Interviewer: A methionine on a strand sits amid the site on our target, a MarR-type helix-turn-helix protein from Rhodococcus. The binder is a 94-residue minibinder.

Target: MSRVNSAQLPFSLLSCAHVLADGIQSGMSTRGFDDLRPAHGFLFARVSGAGCTTSEIAAHLGVTKQAASQMTDQLVESSYLERVENPRDKRSTLIMLTPKGIRATRAAEECALAVYRQWESAVGAEQLMQMGETLATLAVPGRLRPLW

Starting binder: MFFFFEFYLELLIEALKILEKYEKGEKKAENPHIVKYLLKQLKKVIKEFEETKDPDLVKDFFAAMPHYAKFLGPEVEEKIKKLLDKLEKASEEQ

The two are predicted to dock like this:
């Protein structure tokens, strides 16, 4: 087995991220969610069933609050998200998934699982699981800037 | 195949009664904004179902319910699971 050197690792990680993103995008299109991009899936993951603020979305994605607000507005207009009154601060709003947003999130998870199964077939379940555990150790929360 | 209008309507009304106890203050909600949102959506679904009689409106609403129920407390979560089980059994018989 040849070793991946320090120069190759960044390209391999980015290539895997694009394979995953492309697989999700393609699968979402066939499921009727043509108006979503992979970045929206990361946003939906952050928007919990209890809801979150636009500032929390911005931190999670690694974007400005203005960019997160614009993306949120688009998703509210397309009925994936809804703004609700914040019970802890009536002057602010929480962002929640709608039933449509939940269906889209489940579809995206199914698409991601399909890519995972392709990788599992390529490298074996044990090796893929070990890769996932290693990545979880290295990952830094709140840095999910879209790569496409 | 055949249509169970009264069965689906009763499921919606049972969900409404569960959630209304928390809105009226008879029970304390962990995330009251979710209760308020769900009641709004449920009343809308009931109206549309009475007009269209489309069972997919009911199935779609209840498919989303487990996501929200996780944040309403274990009592609500259990009650919603019982309604989902009734819906799933009826769907298998169709």
């Amino acid at each position: 087995m040849s070793r991946v050197n320090s120069a190759q690792l960044p390209f391999s990680l980015l290539s895997c991220a694009h394979v995953l993103a492309d697989g999700i995008q393609s699968g979402m299109s066939t499921r009727g969610f043509d108006d979503l991009r992979p970045a929206h899936g990361f946003l939906f993951a952050r928007v919990s069933g209890a809801g979150c603020t636009t500032s929390e979305i911005a931190a999670h994605l690694g974007v400005t609050k203005q960019a997160a607000s614009q993306m949120t507005d688009q998703l509210v207009e397309s009925s994936y998200l809804e703004r609700v009154e914040n019970p802890r601060d009536k002057r602010s709003t929480l962002i929640m998934l709608t039933p449509k947003g939940i269906r889209a999130t489940r579809a995206a998870e199914e698409c991601a699982l399909a890519v995972y199964r392709q990788w599992e077939s390529a490298v074996g379940a044990e090796q893929l699981m070990q890769m996932g555990e290693t990545l979880a150790t290295l990952a830094v929360p709140g840095r999910l800037r879209p790569l496409w | 195949m055949f249509f169970f209008f009264e069965f689906y309507l009763e499921l919606l009304i049972e969900a409404l009664k569960i959630l209304e106890k928390y809105e009226k203050g008879e029970k304390k909600a962990e995330n009251p904004h979710i209760v308020k949102y769900l009641l709004k959506q449920l009343k809308k679904v009931i109206k549309e179902f009475e007009e269209t009689k489309d069972p997919d409106l009911v199935k779609d609403f209840f498919a989303a319910m487990p996501h929200y129920a996780k944040f309403l407390g274990p009592e609500v979560e259990e009650k919603i699971k019982k309604l989902l089980d009734k819906l799933e059994k009826a769907s298998e018989e169709q």

How do they meet?

Designer: The structures and outcomes here are all computed, not measured. That methionine is the target's Met96, touched by the binder's His33, Ile34 and Tyr37 on helix 2 and Tyr68 on helix 3. Helix 2 also reaches the target's Glu82, and helix 3 its Pro99 and Ile102.

Interviewer: Taking that design as the reference, is phenylalanine in place of the binder's Tyr37 an improvement?

Designer: Yes, a predicted improvement. The ring keeps the target's Glu82, Val84 and Met96 and adds Thr98. The binder's Gln41 gains a hydrogen bond to Glu82, though its Lys36 loses a salt bridge to Glu85. Dropping the hydroxyl may suit this partly greasy patch. This mutant becomes the reference.

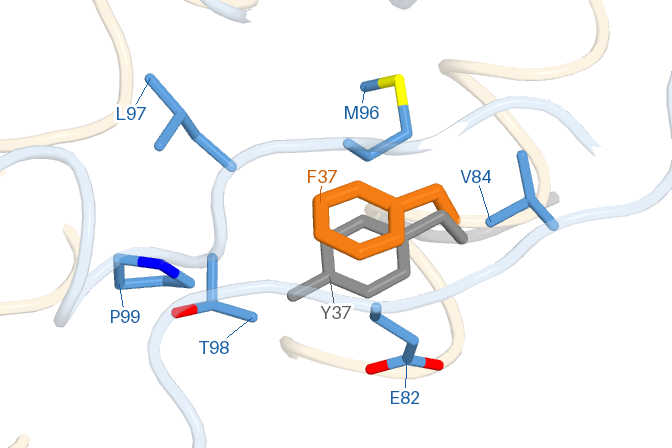
Phenylalanine in place of Tyr37 near target Glu82, Val84 and Met96, with the old side chain gray, the new orange and target residues blue. Only one of the repeated predictions is pictured each time, with dashes for its possible hydrogen bonds; the description keeps to bonds found in a majority of the models.

Interviewer: What happens with tyrosine in place of both His33 and Lys36?

Designer: Predicted binding drops sharply. Tyr33 touches more of the target's strands but lacks histidine's hydrogen bond to the Ala50 backbone. Tyr36 loses even lysine's faint contact with target Glu85, and the binder's Tyr68 leaves Met96. Neither replacement can be blamed alone.

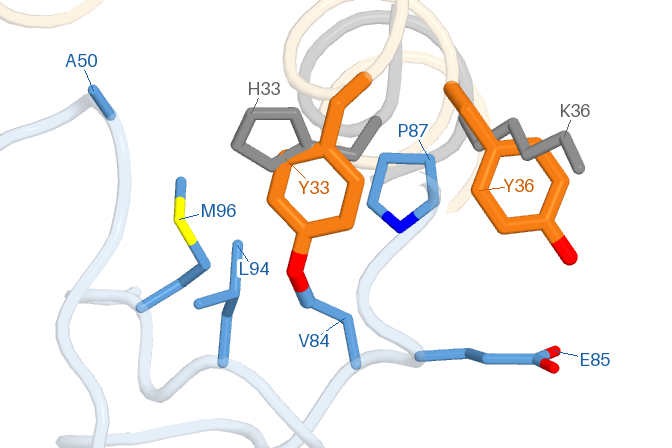
Tyrosine in place of His33 and Lys36, near target Ala50, Glu85 and Pro87.

Interviewer: Should I worry about tyrosine in place of Phe71?

Designer: No, it seems to leave modelled binding alone. This helix 3 ring still rests on the target's loop at Gly49, though no longer on Ala50. There is apparently room for a hydroxyl, but the reference stands.

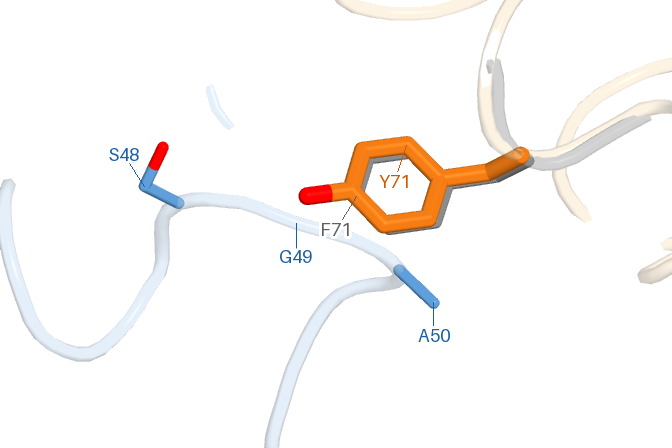
Tyrosine in place of Phe71, beside target Ser48, Gly49 and Ala50.

Interviewer: Does predicted binding rise or fall with glycine in place of Ala63?

Designer: Most likely neither, by the prediction. The hydrogen bond to the target's Arg106 comes from the binder's backbone, which glycine supplies equally well. Alanine stays.

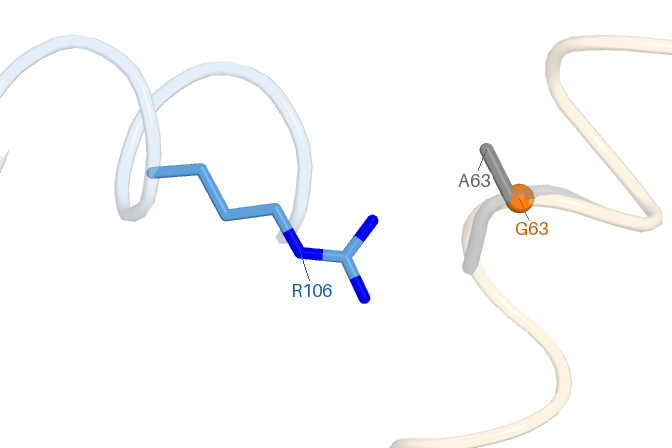
Glycine in place of Ala63, near target Arg106.

Interviewer: Is the target expected to be held more firmly with leucine in place of Phe37, Lys40 and Phe71, plus tryptophan in place of Gln41?

Designer: No, far less firmly in the prediction, which finds no reliable binding arrangement. The mutant gives up the rings against the target's Met96 and Gly49, along with Lys40's salt bridge and Gln41's hydrogen bond to Glu82. That acid probably needs polar partners, but these losses can't be separated.

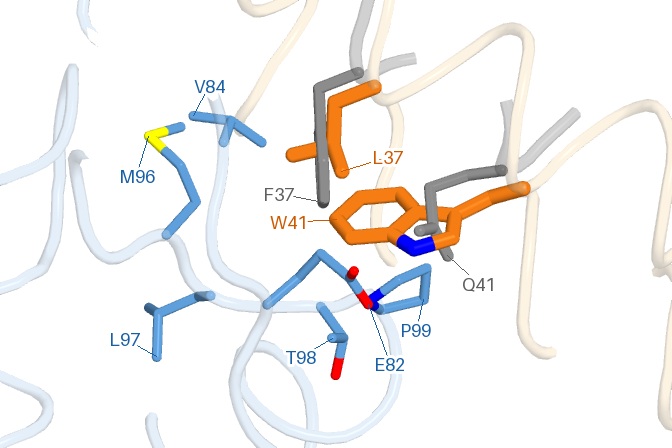
Leucine in place of Phe37 and tryptophan in place of Gln41, near target Glu82, Met96 and Pro99.

Interviewer: Do we improve on the reference with tyrosine in place of His33 and Phe71, histidine in place of Gln41 and isoleucine in place of Leu57?

Designer: Yes, the prediction improves, and all four carry forward. This time Tyr33 keeps the hydrogen bond to target Ala50, so tyrosine itself needn't break it. His41 preserves the bond to Glu82 and adds packing on Thr98, Tyr71 extends to Ser48, and the binder's Phe61 reaches Pro99. Ile57 has no lasting target contact. Closer packing with the polar bonds intact may explain the gain, but Tyr71 alone is neutral and the others aren't isolated.

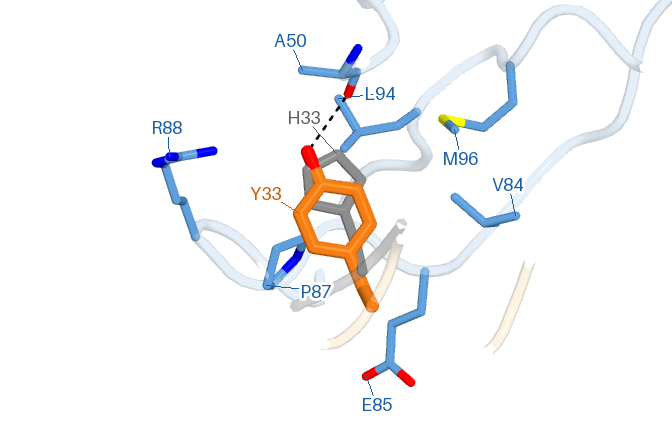
Tyrosine in place of His33, near target Ala50, Pro87 and Leu94.

Interviewer: What becomes of binding with leucine in place of Phe37, tyrosine in place of Lys40, arginine in place of His41 and serine in place of Asp60?

Designer: It is expected to fall steeply, and the model can't dock this mutant convincingly. Gone are the ring on the target's Met96 and the salt bridges from Lys40 to target Glu82 and Asp60 to target Arg103. Arginine could in principle pair with Glu82, but it doesn't rescue this combination.

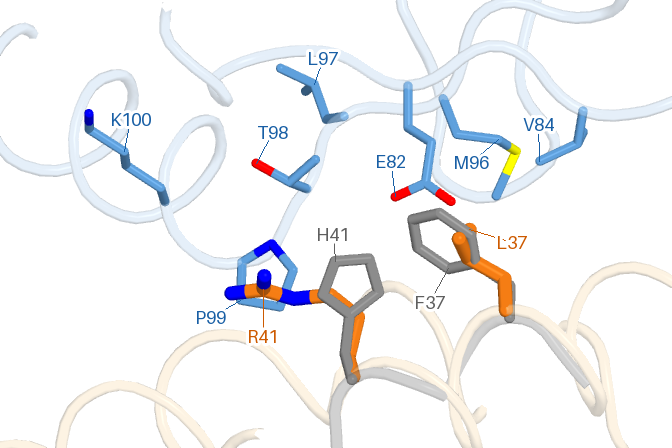
Arginine in place of His41 and leucine in place of Phe37, overlaid on the reference's pose near target Glu82, Met96 and Pro99.

Interviewer: Is glycine in place of Glu6 a concern?

Designer: No, predicted binding is about the same. Glycine can loosen a helix, but neither residue at this helix 1 position engages the target. We keep glutamate.

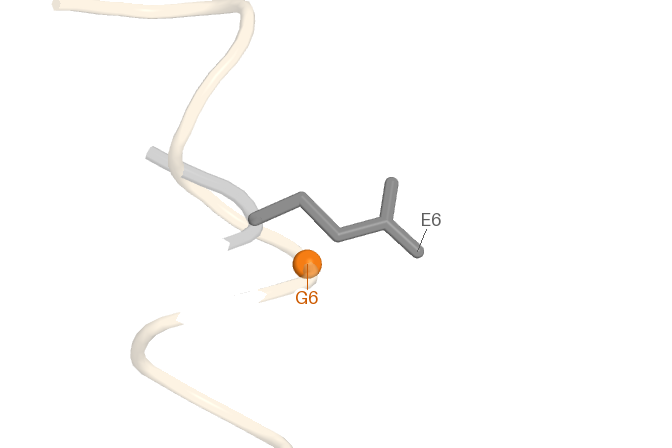
Glycine in place of Glu6, with no target residue close enough to draw.

Interviewer: Better or worse with glutamate in place of Gln94?

Designer: Neither, according to the model. This is the binder's tail, where neither the amide nor the acid finds a steady partner on the target. The reference holds.

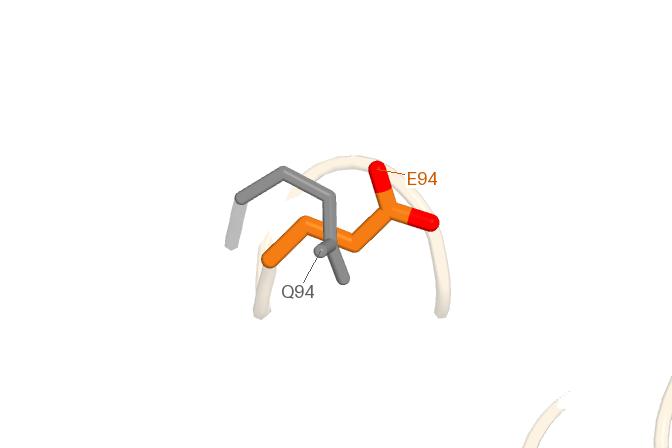
Glutamate in place of Gln94, with no target residue nearby.

Interviewer: Is the modelled grip firmer with valine in place of Ile34 and methionine in place of Lys59?

Designer: No, it is predicted to be much weaker, with no dependable pose. Ile34 lies against the target's Ala50, while Lys59 has no regular target contact. Valine is a carbon shorter and might leave a gap, which makes it the likelier cause, though not a proven one.

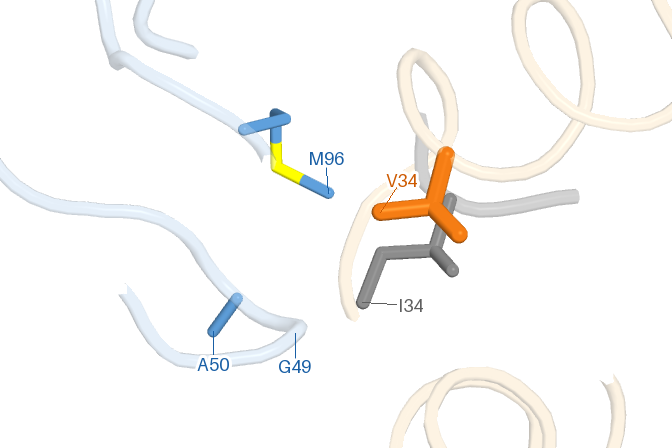
Valine in place of Ile34, near target Gly49, Ala50 and Met96.

Interviewer: Is methionine in place of Lys59 an improvement when paired with glycine in place of Pro66?

Designer: Yes, a computed improvement, and this becomes the reference. Neither helix 3 position contacts the target consistently, before or after, so the effect looks indirect. The binder's Tyr33 and Ile34 now reach Met96, its His67 shifts a hydrogen bond from the backbone of target Gly49 to that of Ser48, and its Phe61 leaves Pro99. Removing proline may let the helix settle differently, though the credit belongs to the pair. Met59 being tolerated here adds to the suspicion on Val34.

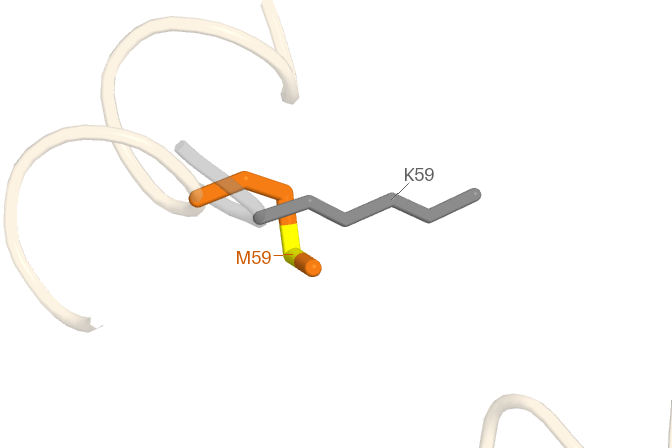
Methionine in place of Lys59, with no target residue within drawing distance.

Interviewer: What happens with valine in place of Ile34, arginine in place of Phe37, phenylalanine in place of Lys40 and aspartate in place of His41?

Designer: Predicted binding goes far down, and no trustworthy complex emerges. The reference covers the target's Met96 with Ile34 and Phe37, and meets Glu82 with Lys40 and His41. This mutant brings a charge to the greasy patch, removes the salt bridge and sets an acid beside an acid. Any of these could contribute.

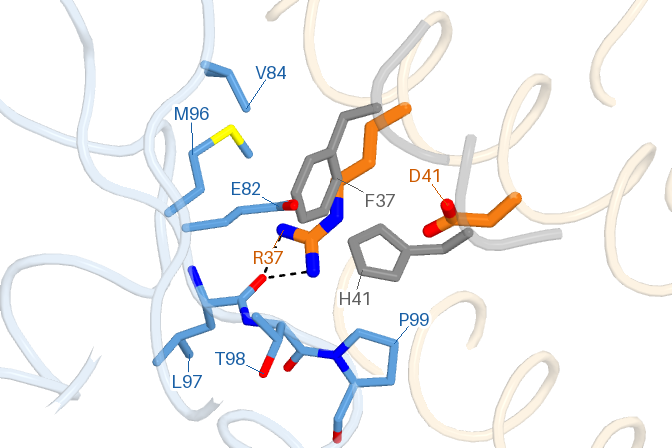
Arginine in place of Phe37 and aspartate in place of His41, near target Glu82, Val84 and Met96.

Interviewer: Should histidine in place of Phe2 worry me?

Designer: No, modelled binding hardly moves. Both rings sit at the start of helix 1 without settling against the target, so polarity there probably matters little. Phenylalanine remains.

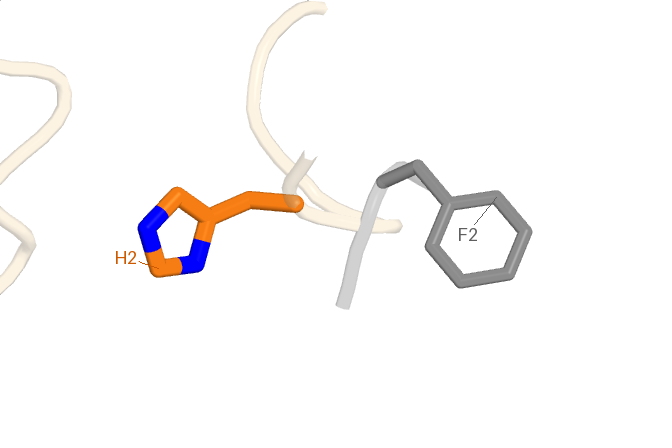
Histidine in place of Phe2, with no target residue in range.

Interviewer: With lysine in place of both Asp85 and Glu93, does the prediction show a gain or a loss?

Designer: Most likely neither, in the model. These charge reversals are on helix 4, off the interface. The binder's Asp60 loses its packing on target Arg103, at no evident cost. The reference is unchanged.

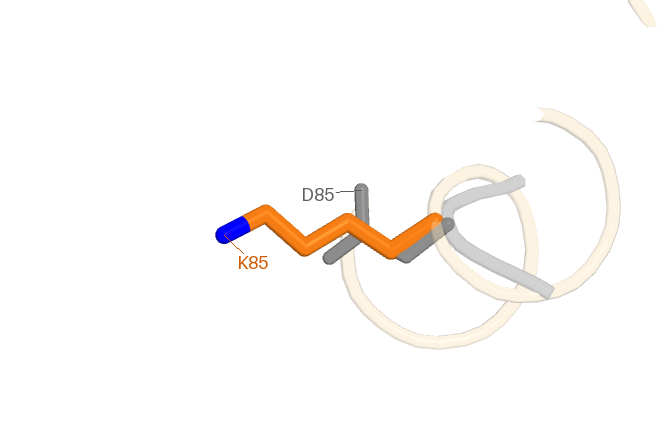
Lysine in place of Asp85, with no target residue close by.

Interviewer: Is the target predicted to be bound more firmly with tryptophan in place of Tyr33, leucine in place of Ala64, arginine in place of His67 and histidine in place of Tyr68?

Designer: No, the predicted hold is much weaker. Trp33 loses the hydrogen bond to the target's Ala50 backbone, and His68 the one to its Leu97 backbone. Positions 33 and 34 both lose Met96. Leu64 adds contact with Ile102 and Arg67 still bonds to Ser48, but that isn't enough. I suspect the tyrosines' reach matters, although neither is replaced alone.

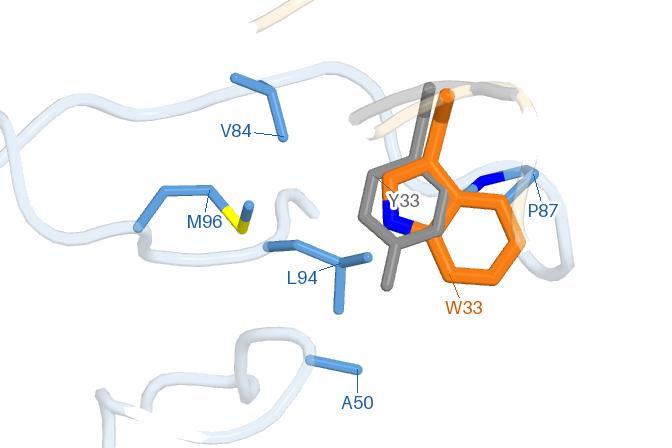
Tryptophan in place of Tyr33, near target Ala50, Pro87, Leu94 and Met96.

Interviewer: Does glycine in place of Ala63 improve on the current reference?

Designer: No, the predictions are roughly equal again. Alanine only grazes the target's Ile102 and Arg106 here. Glycine makes the backbone hydrogen bond to Arg106, but the binder's Ile34 slips off Met96, perhaps offsetting it. Alanine stays.

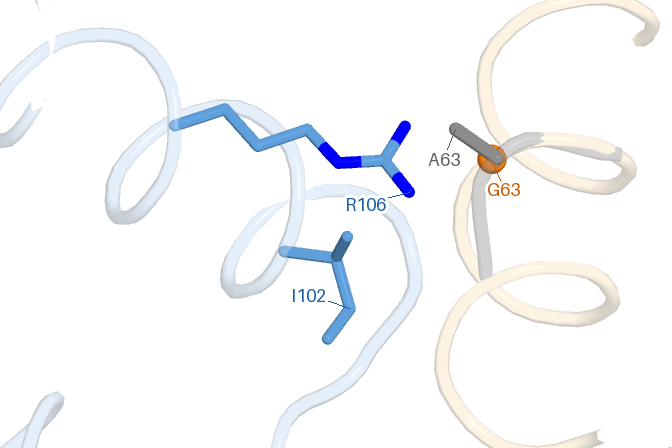
Glycine in place of Ala63, near target Ile102 and Arg106.

Interviewer: Which design comes out best?

Designer: The reference carrying Tyr33, Phe37, His41, Ile57, Met59, Gly66 and Tyr71. It is predicted to bind far better than the start, with a confidently modelled interface.

Its sequence: MFFFFEFYLELLIEALKILEKYEKGEKKAENPYIVKFLLKHLKKVIKEFEETKDPDIVMDFFAAMGHYAKYLGPEVEEKIKKLLDKLEKASEEQ

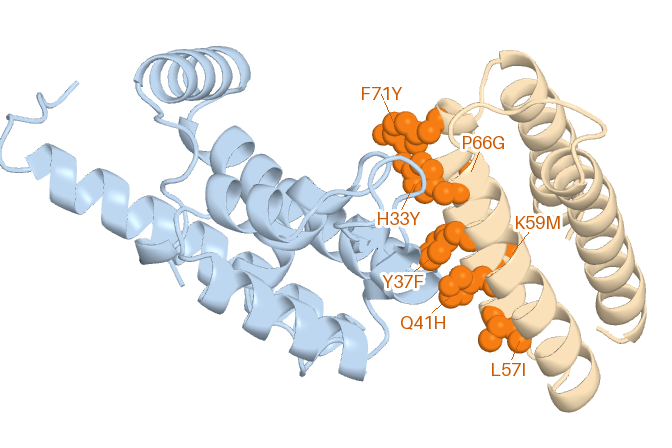
The whole final complex, with the target pale blue, the binder pale orange and side chains that differ from the start as orange spheres.

Interviewer: So what does this target want from a binder?

Designer: The predictions favor hydrophobic cover for the target's Met96, from the binder's Tyr33, Ile34, Phe37 and Tyr68, with the tyrosines also hydrogen bonding to the target backbone at Ala50 and Leu97. Around that, they favor complementary polar groups: a positive Lys40 and a hydrogen-bonding residue at 41 facing target Glu82, Asp60 facing Arg103, and His67 facing Ser48. A small Ala64 meets the target's Pro99, and either phenylalanine or tyrosine at 71 covers its Gly49 loop.

They disfavor combinations that shorten Ile34, remove the ring at 37, strip Glu82 of its partners or exchange the tyrosines at 33 and 68. The replacements at the binder's ends and on helix 4 change little, while those within helix 3 may matter even without touching the target.